An arginine on a loop stands out beside the largely hydrophobic binding site of this target, a replication protein A 14 kDa subunit-like protein from Centruroides. All structures and binding outcomes here are computer predictions, not measurements.

Target sequence: MDGYSNQTTKYRINGTLLPQYQGKNVCLLGYVIQRDPNGMSFKLKASDNQIVVIQMKEPIQDSLEGLVEVQGTVTPRNSVLCDHYIEFPTDMASNFDANLYNEAVQLMARYPNYYITF

Starting minibinder, 66 residues: EEEKILKALYYLFKFLAWIAISPRDENIQAEAVETLKKIKSAAIDISDEDLDEIAEEIEEFLESFQ

A model of the two together, with the target as the first chain:
């Protein structure tokens, strides 16, 4: 019964882009900087250093640290309601270049908007 | 400035390709593949020699990956 939106497309963004993607499915990468004691939310420092609140549908069961990717829906308050997340291994996280990643994300966002108006 | 653009797009390509061949999660893999297709499309639209080369590399990766 997969009659509803099997949304396979998620937009890879940074924190500054959140207001433009309200209601849409996004992929947000960043470092975990704090989690609430009840496990129902945590804060993610995105590639542009913006602090984004991640809201959980179920309490976090694991320790959650380091570089994390969150897939979810942007709320009207510009948080992300998490559908799925994954922690990256330490070796990948230690080699991650947030500045280059962020530049690429911003470029991707600009090109879809100016795609037909060069 | 275009040198930074090219470096950033190539970095993102390598990052997403690594995700795609590391089957940690089907949802993460699918998003990586879809984003690679978006990078290719954007690169083709700009029609710059260096960006066309990235688009070709992405296309070859996607074909080999299936």
């Amino acid at each position: 019964m997969d009659g509803y939106s099997n949304q396979t497309t998620k937009y890879r963004i940074n924190g500054t882009l959140l207001p433009q993607y309200q209601g849409k499915n996004v992929c947000l990468l960043g470092y975990v900087i704090q989690r609430d004691p009840n496990g129902m939310s945590f804060k993610l420092k995105a590639s542009d250093n913006q602090i984004v609140v991640i809201q959980m549908k179920e309490p976090i069961q694991d320790s959650l640290e380091g570089l994390v990717e969150v897939q979810g829906t942007v709320t009207p308050r510009n948080s992300v309601l998490c559908d799925h997340y994954i922690e990256f291994p330490t070796d990948m996280a230690s080699n991650f270049d947030a500045n280059l990643y962020n530049e690429a994300v911003q470029l991707m966002a600009r090109y879809p908007n100016y795609y037909i108006t060069f | 400035e275009e040198e930074k653009i090219l470096k950033a797009l190539y970095y993102l390509f390598k990052f997403l390709a690594w995700i795609a061949i590391s089957p940690r999660d089907e949802n993460i893999q699918a998003e990586a593949v879809e984003t690679l297709k978006k990078i290719k499309s954007a690169a083709i639209d700009i029609s710059d020699e260096d960006l066309d080369e990235i688009a070709e590399e992405i296309e070859e990766f996607l074909e080999s990956f299936q």

The binder's first helix lies along a target surface that includes F88, M92, L100 and L107. Its second helix reaches target M108 and that arginine, R12. Each mutant alters the working design, meaning the best binder so far.

## E34->K

Is a colleague justified in thinking that E34->K binds more poorly than the starting design?

Yes, predicted binding is weaker, and E34 stays. This second-helix glutamate has no steady target contact, yet the lysine mutant cannot be placed reliably. The charge reversal may matter, but the contacts do not explain the loss.

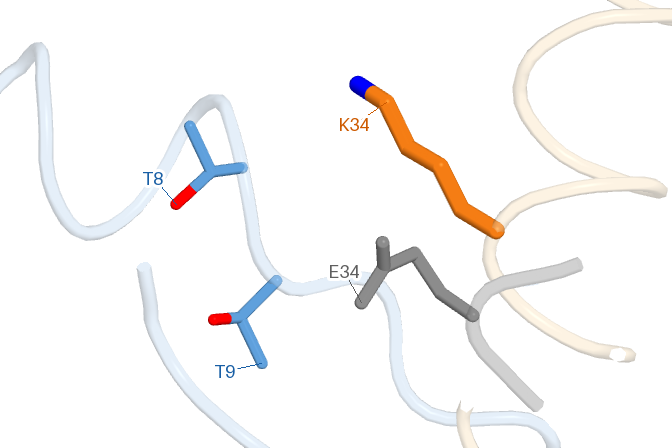
E34->K near target T8 and T9, with the old side chain gray, the new one orange and target residues blue. Throughout, dashed lines are the polar contacts of just the one model drawn; the text follows the consensus of the predictions, so the two can differ.

## W18->A

Does W18->A leave the target bound more firmly?

No, less firmly in the prediction, so W18 stays. The first-helix tryptophan rests against target M92, whereas the alanine mutant finds no dependable binding position. A methyl group probably cannot replace the ring's broad hydrophobic surface.

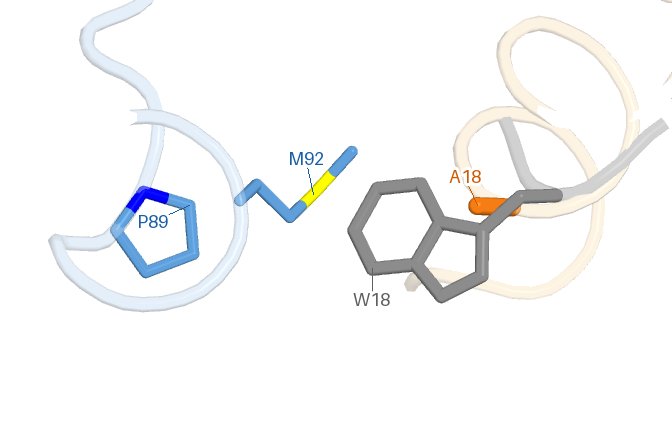
W18->A beside target P89 and M92.

## I39->V

What does I39->V do to binding?

It reduces predicted binding and is dropped. Binder I39, in the second helix, packs against target M108; with valine, the binding position becomes uncertain. Being one carbon smaller, valine may reach the methionine less well.

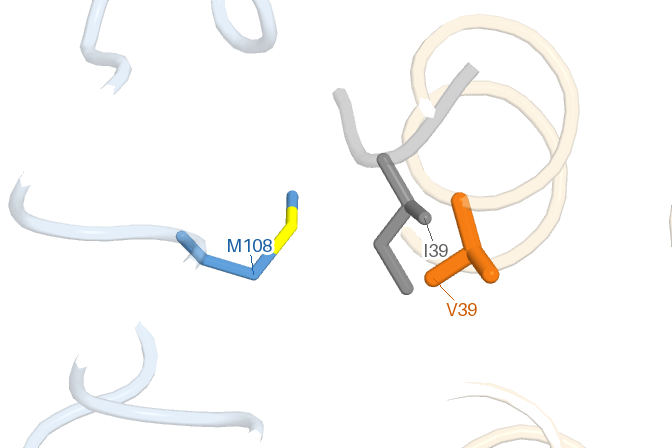
I39->V beside target M108.

## Y11->E

Would ordering Y11->E give you a better binder?

Yes, it is predicted to, and it becomes the working design. Like the tyrosine, this first-helix glutamate hydrogen-bonds to the backbone of target D97 and lies against D97, L100 and Y101.

The differences appear elsewhere. Binder K14 gains a hydrogen bond to the backbone of target N95, and binder F15 reaches target L67. Binder E31 leaves target C27 and no longer sits near the like charge of target E69. These adjustments may account for the gain.

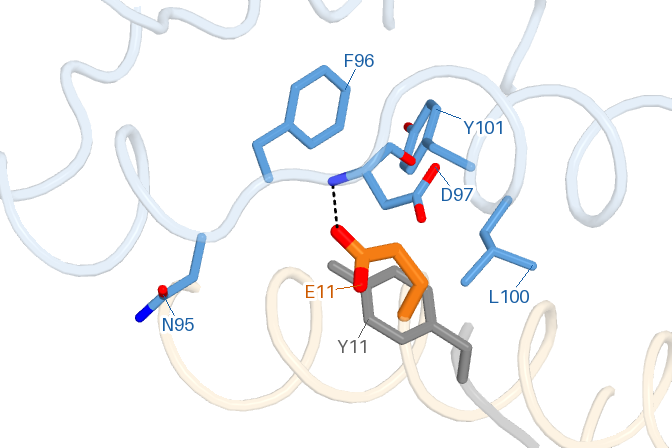
Y11->E among target D97, L100 and Y101.

## A8->D, L16->E, I19->W and I46->L

Is it true that combining A8->D, L16->E, I19->W and I46->L strengthens binding?

No, predicted binding is far weaker, and the set is discarded. In the working design, first-helix A8 meets target E103 and A104, binder L16 grazes target R12, and binder I19 touches target I86 and F88. Second-helix I46 rests on target Y111.

The mutant has no reliable placement. Aspartate could repel target E103, or tryptophan could crowd the interface, but neither is tested alone.

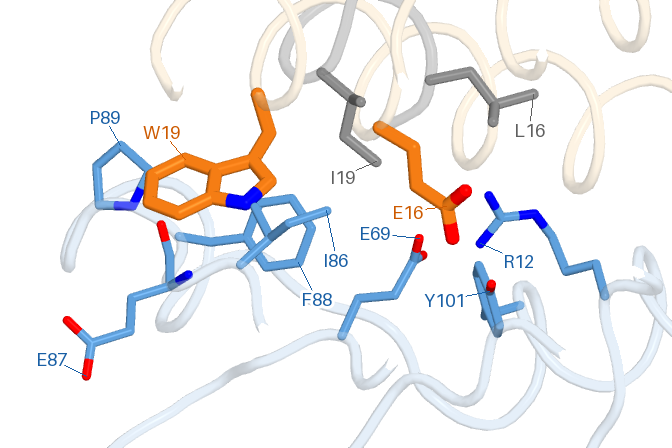
I19->W and L16->E, overlaid on the earlier pose, near target R12, E69, I86 and F88.

## E26->K

Is the target held more firmly after E26->K?

No, about as firmly in the prediction, so E26 stays. Neither side chain makes a lasting target contact from this second-helix position, which probably explains why reversing the charge matters little.

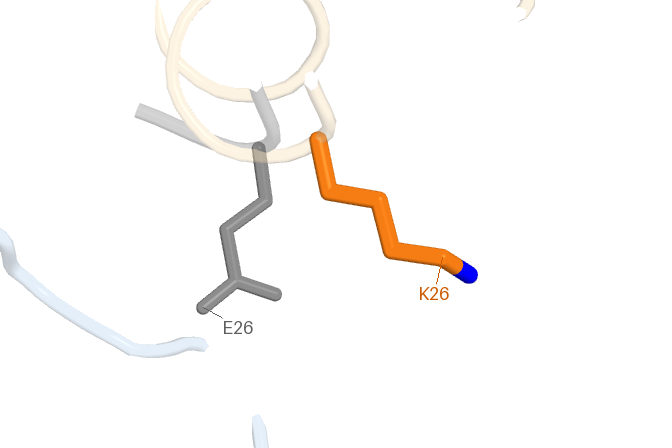
E26->K, with no target residue close enough to draw.

## F15->Y and L16->A

How do F15->Y and L16->A together affect binding?

They enhance predicted binding, and both first-helix mutations are kept. Tyrosine retains the ring's contacts with target L67, F88, M92 and F96, adds L29, and hydrogen-bonds to the backbone of M92 and F96. Its hydroxyl seems to suit a hydrophobic pocket edged by polar backbone groups.

Alanine gives up the leucine's glancing contact with target R12, which now hydrogen-bonds to binder T35. Binder E31 regains target C27, while binder K14 loses its bond to target N95. Neither mutation can take sole credit.

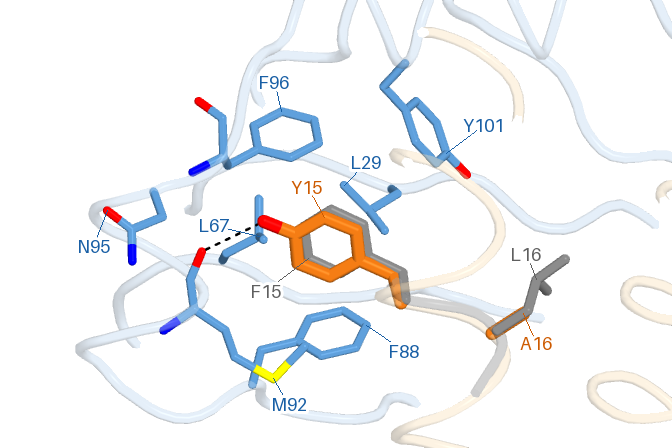
F15->Y and L16->A with target L29, L67, F88, M92 and F96.

## K4->R

Would choosing K4->R get you a better binder?

Yes, a better predicted binder, and it is carried forward. Near the start of the first helix, lysine only leans against target E103. Arginine keeps that contact and adds a salt bridge, probably because its longer, forked side chain reaches the carboxylate more readily.

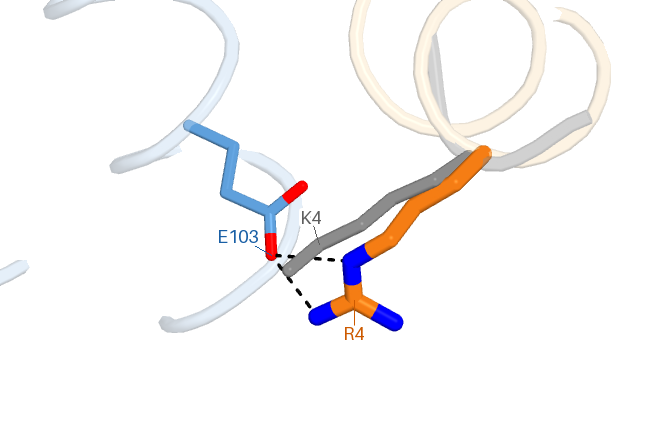
K4->R beside target E103.

## A8->E and E11->R

A colleague expects A8->E with E11->R to weaken binding; does the prediction agree?

Yes, by a large margin, and neither is kept. In the first helix, A8 fits against target L100, E103 and A104, while binder E11 bonds to the backbone of target D97. The mutant yields no trustworthy complex.

Both mutants with an acid at binder position 8 fare badly, suggesting crowding or repulsion near target E103, although each carries other mutations.

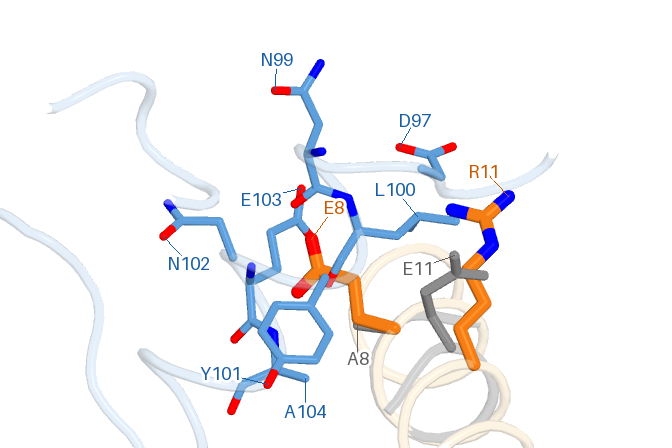
E11->R and A8->E, overlaid on the earlier pose, near target D97, L100, E103 and A104.

## T35->D

Does T35->D tighten the hold on the target?

No, the predicted hold loosens, and T35 stays. This second-helix residue trades a hydrogen bond with target R12 for a salt bridge. Binder W18 gains target I86 and E87, but binder I5, L12 and I19 lose target L107, M108 and I86, respectively. The new charge pair apparently does not repay the lost hydrophobic packing.

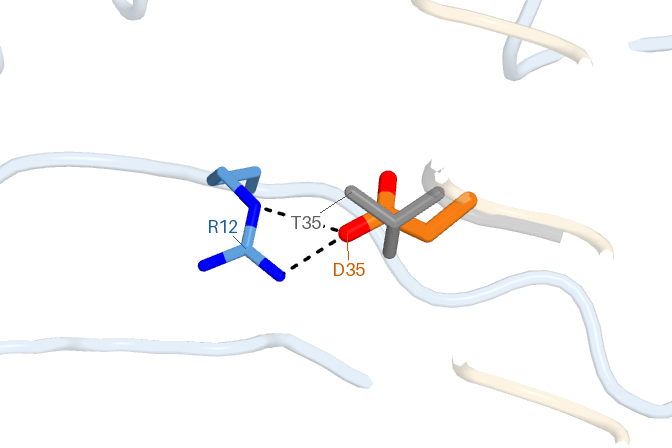
T35->D beside target R12.

## I39->R and D45->S

What is the binding consequence of I39->R with D45->S?

Predicted binding is greatly reduced, and the pair is rejected. Both second-helix residues make only light contact beforehand, I39 with target M108 and D45 with target Y111 and N113. The mutant cannot be positioned with confidence. Since valine also does worse, binder position 39 may favor isoleucine's shape, but such faint contacts leave the size of the loss unexplained.

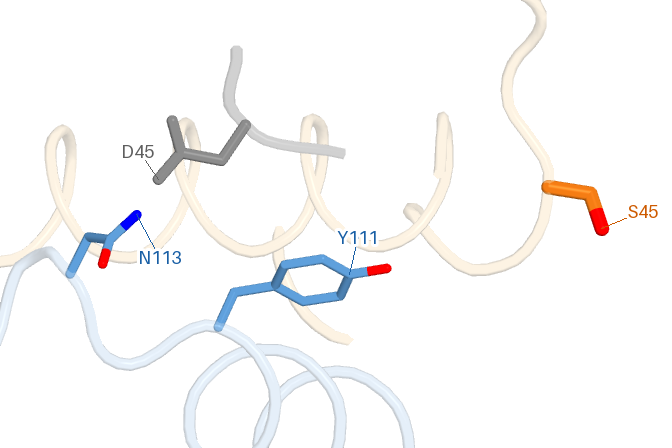
D45->S, overlaid on the earlier pose, near target Y111 and N113.

## W18->Y, P23->Q, E31->Q and A42->I

Would ordering W18->Y, P23->Q, E31->Q and A42->I together improve on your binder?

Yes, computed binding improves, and all four join the working design. Binder Y18 preserves the tryptophan's contacts with target F88, P89 and M92. In the binder's loop, Q23 reaches target I86, where proline had no steady partner.

In the second helix, Q31 still touches target K10 and C27 and adds a hydrogen bond to the K10 backbone; an amide, unlike a carboxylate, can donate one. Binder I42 covers target M108, Y111 and Y114, whereas alanine only brushed M108.

Binder S41 and D45 also engage target Y114, while binder I19, K38 and I46 lose contacts with target I86, K10 and Y111, respectively. The gain belongs to the set as a whole.

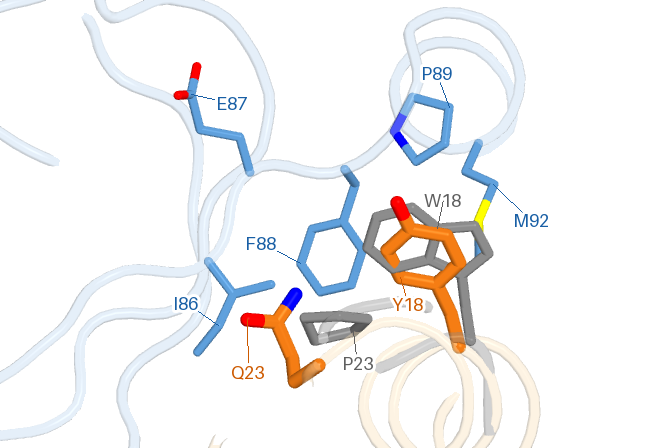
W18->Y and P23->Q with target I86, F88, P89 and M92.

## I28->V

Is it true that I28->V binds more poorly than the working design?

No, predicted binding is comparable, and I28 stays. Early in the second helix, valine touches target H84 and I86 just as isoleucine does, and binder I19 regains target I86. The extra carbon appears dispensable here.

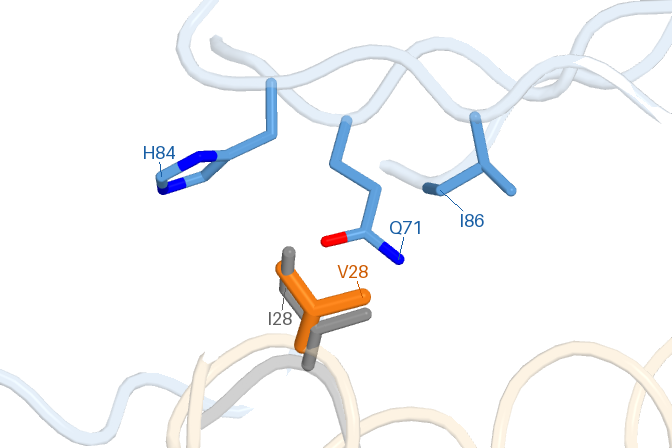
I28->V near target Q71, H84 and I86.

## I28->D and K37->M

Do I28->D and K37->M leave the target more firmly bound?

No, about equally so in the prediction, and neither is adopted. Aspartate leaves target H84 and I86 for F118, while second-helix position 37 has no steady contact before or after.

The binder shifts, bringing its L9, L12 and F13 against target Y115, V105 and M108, respectively. Binder K14 loses target M92, and binder Q31 loses target K10. These gains and losses may roughly cancel.

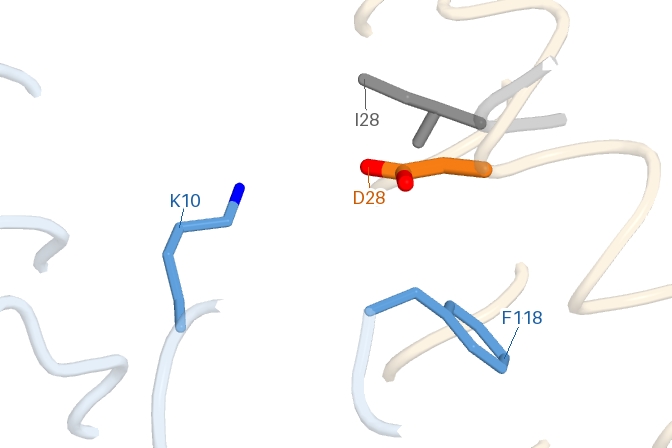
I28->D near target K10 and F118, with the old binder overlaid on the new pose.

## L9->F

How does binding respond to L9->F?

Predicted binding falls, so L9 stays. The first-helix leucine touches target L107, while phenylalanine also reaches A104, M108 and Y115. However, binder Q31 loses target C27, and binder K38 loses target Y114. The larger ring may gain local contact at the expense of the second helix's fit.

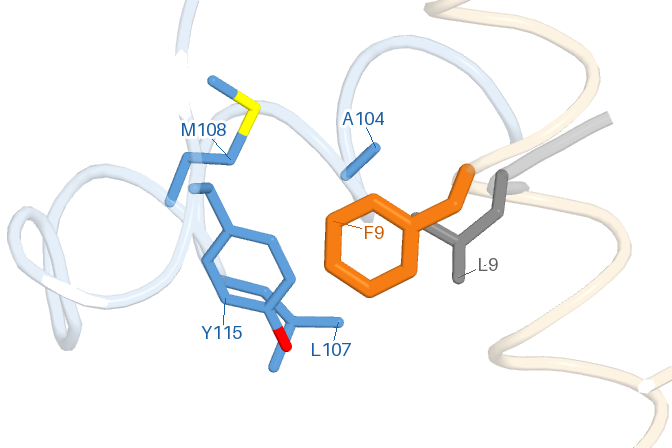
L9->F among target A104, L107, M108 and Y115.

## L12->A, Y15->H, S41->K and D45->L

Would a mutant with L12->A, Y15->H, S41->K and D45->L be a better one to order?

No, it is predicted to be far worse and is set aside. In the working design, L12 contacts target R12, Y101, A104 and M108, and binder Y15 fills the pocket by target F88 and F96. Binder S41 touches target Y114, and binder D45 hydrogen-bonds to it.

No convincing complex emerges for the mutant. Lost first-helix packing is a plausible cause, but so is disruption around target Y114.

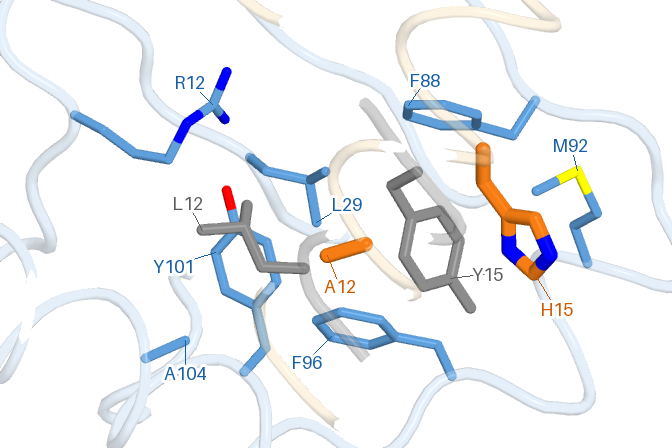
Y15->H and L12->A, overlaid on the earlier pose, near target R12, F88, M92, F96 and Y101.

## The resulting design

The best design overall carries K4->R, Y11->E, F15->Y, L16->A, W18->Y, P23->Q, E31->Q and A42->I. It is predicted to bind far better than the start, with a confidently modelled interface.

Final sequence: EEERILKALYELFKYAAYIAISQRDENIQAQAVETLKKIKSIAIDISDEDLDEIAEEIEEFLESFQ

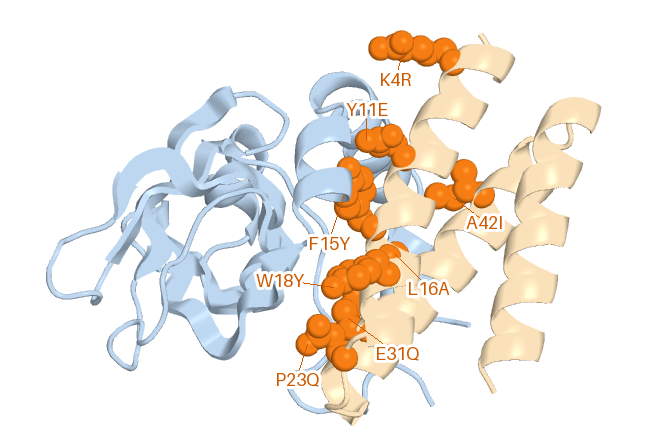
The final complex, with the target pale blue, the binder pale orange and side chains that differ from the start as orange spheres.

## What this target wants

The predictions favor a first helix with small A8, aliphatic L9 and L12, and aromatic residues at 15 and 18 facing target F88 and M92. Binder Y15 supplies both packing and backbone hydrogen bonds. Two charged residues are supported by single mutations: binder R4, paired with target E103, and binder E11, at the backbone of target D97.

On the second helix, they favor neutral T35 against target R12, along with retaining E34 and I39. Binder Q31 at target K10, and binder I42 and D45 at target Y114, extend the interface, though they are tested only in combinations. Binder positions 26, 28 and 37 tolerate the substitutions tried.

The predictions argue against alanine at binder position 18, phenylalanine at 9, aspartate at 35 and, less certainly, an acid at 8. They favor a new salt bridge or a larger side chain when the surrounding packing largely survives.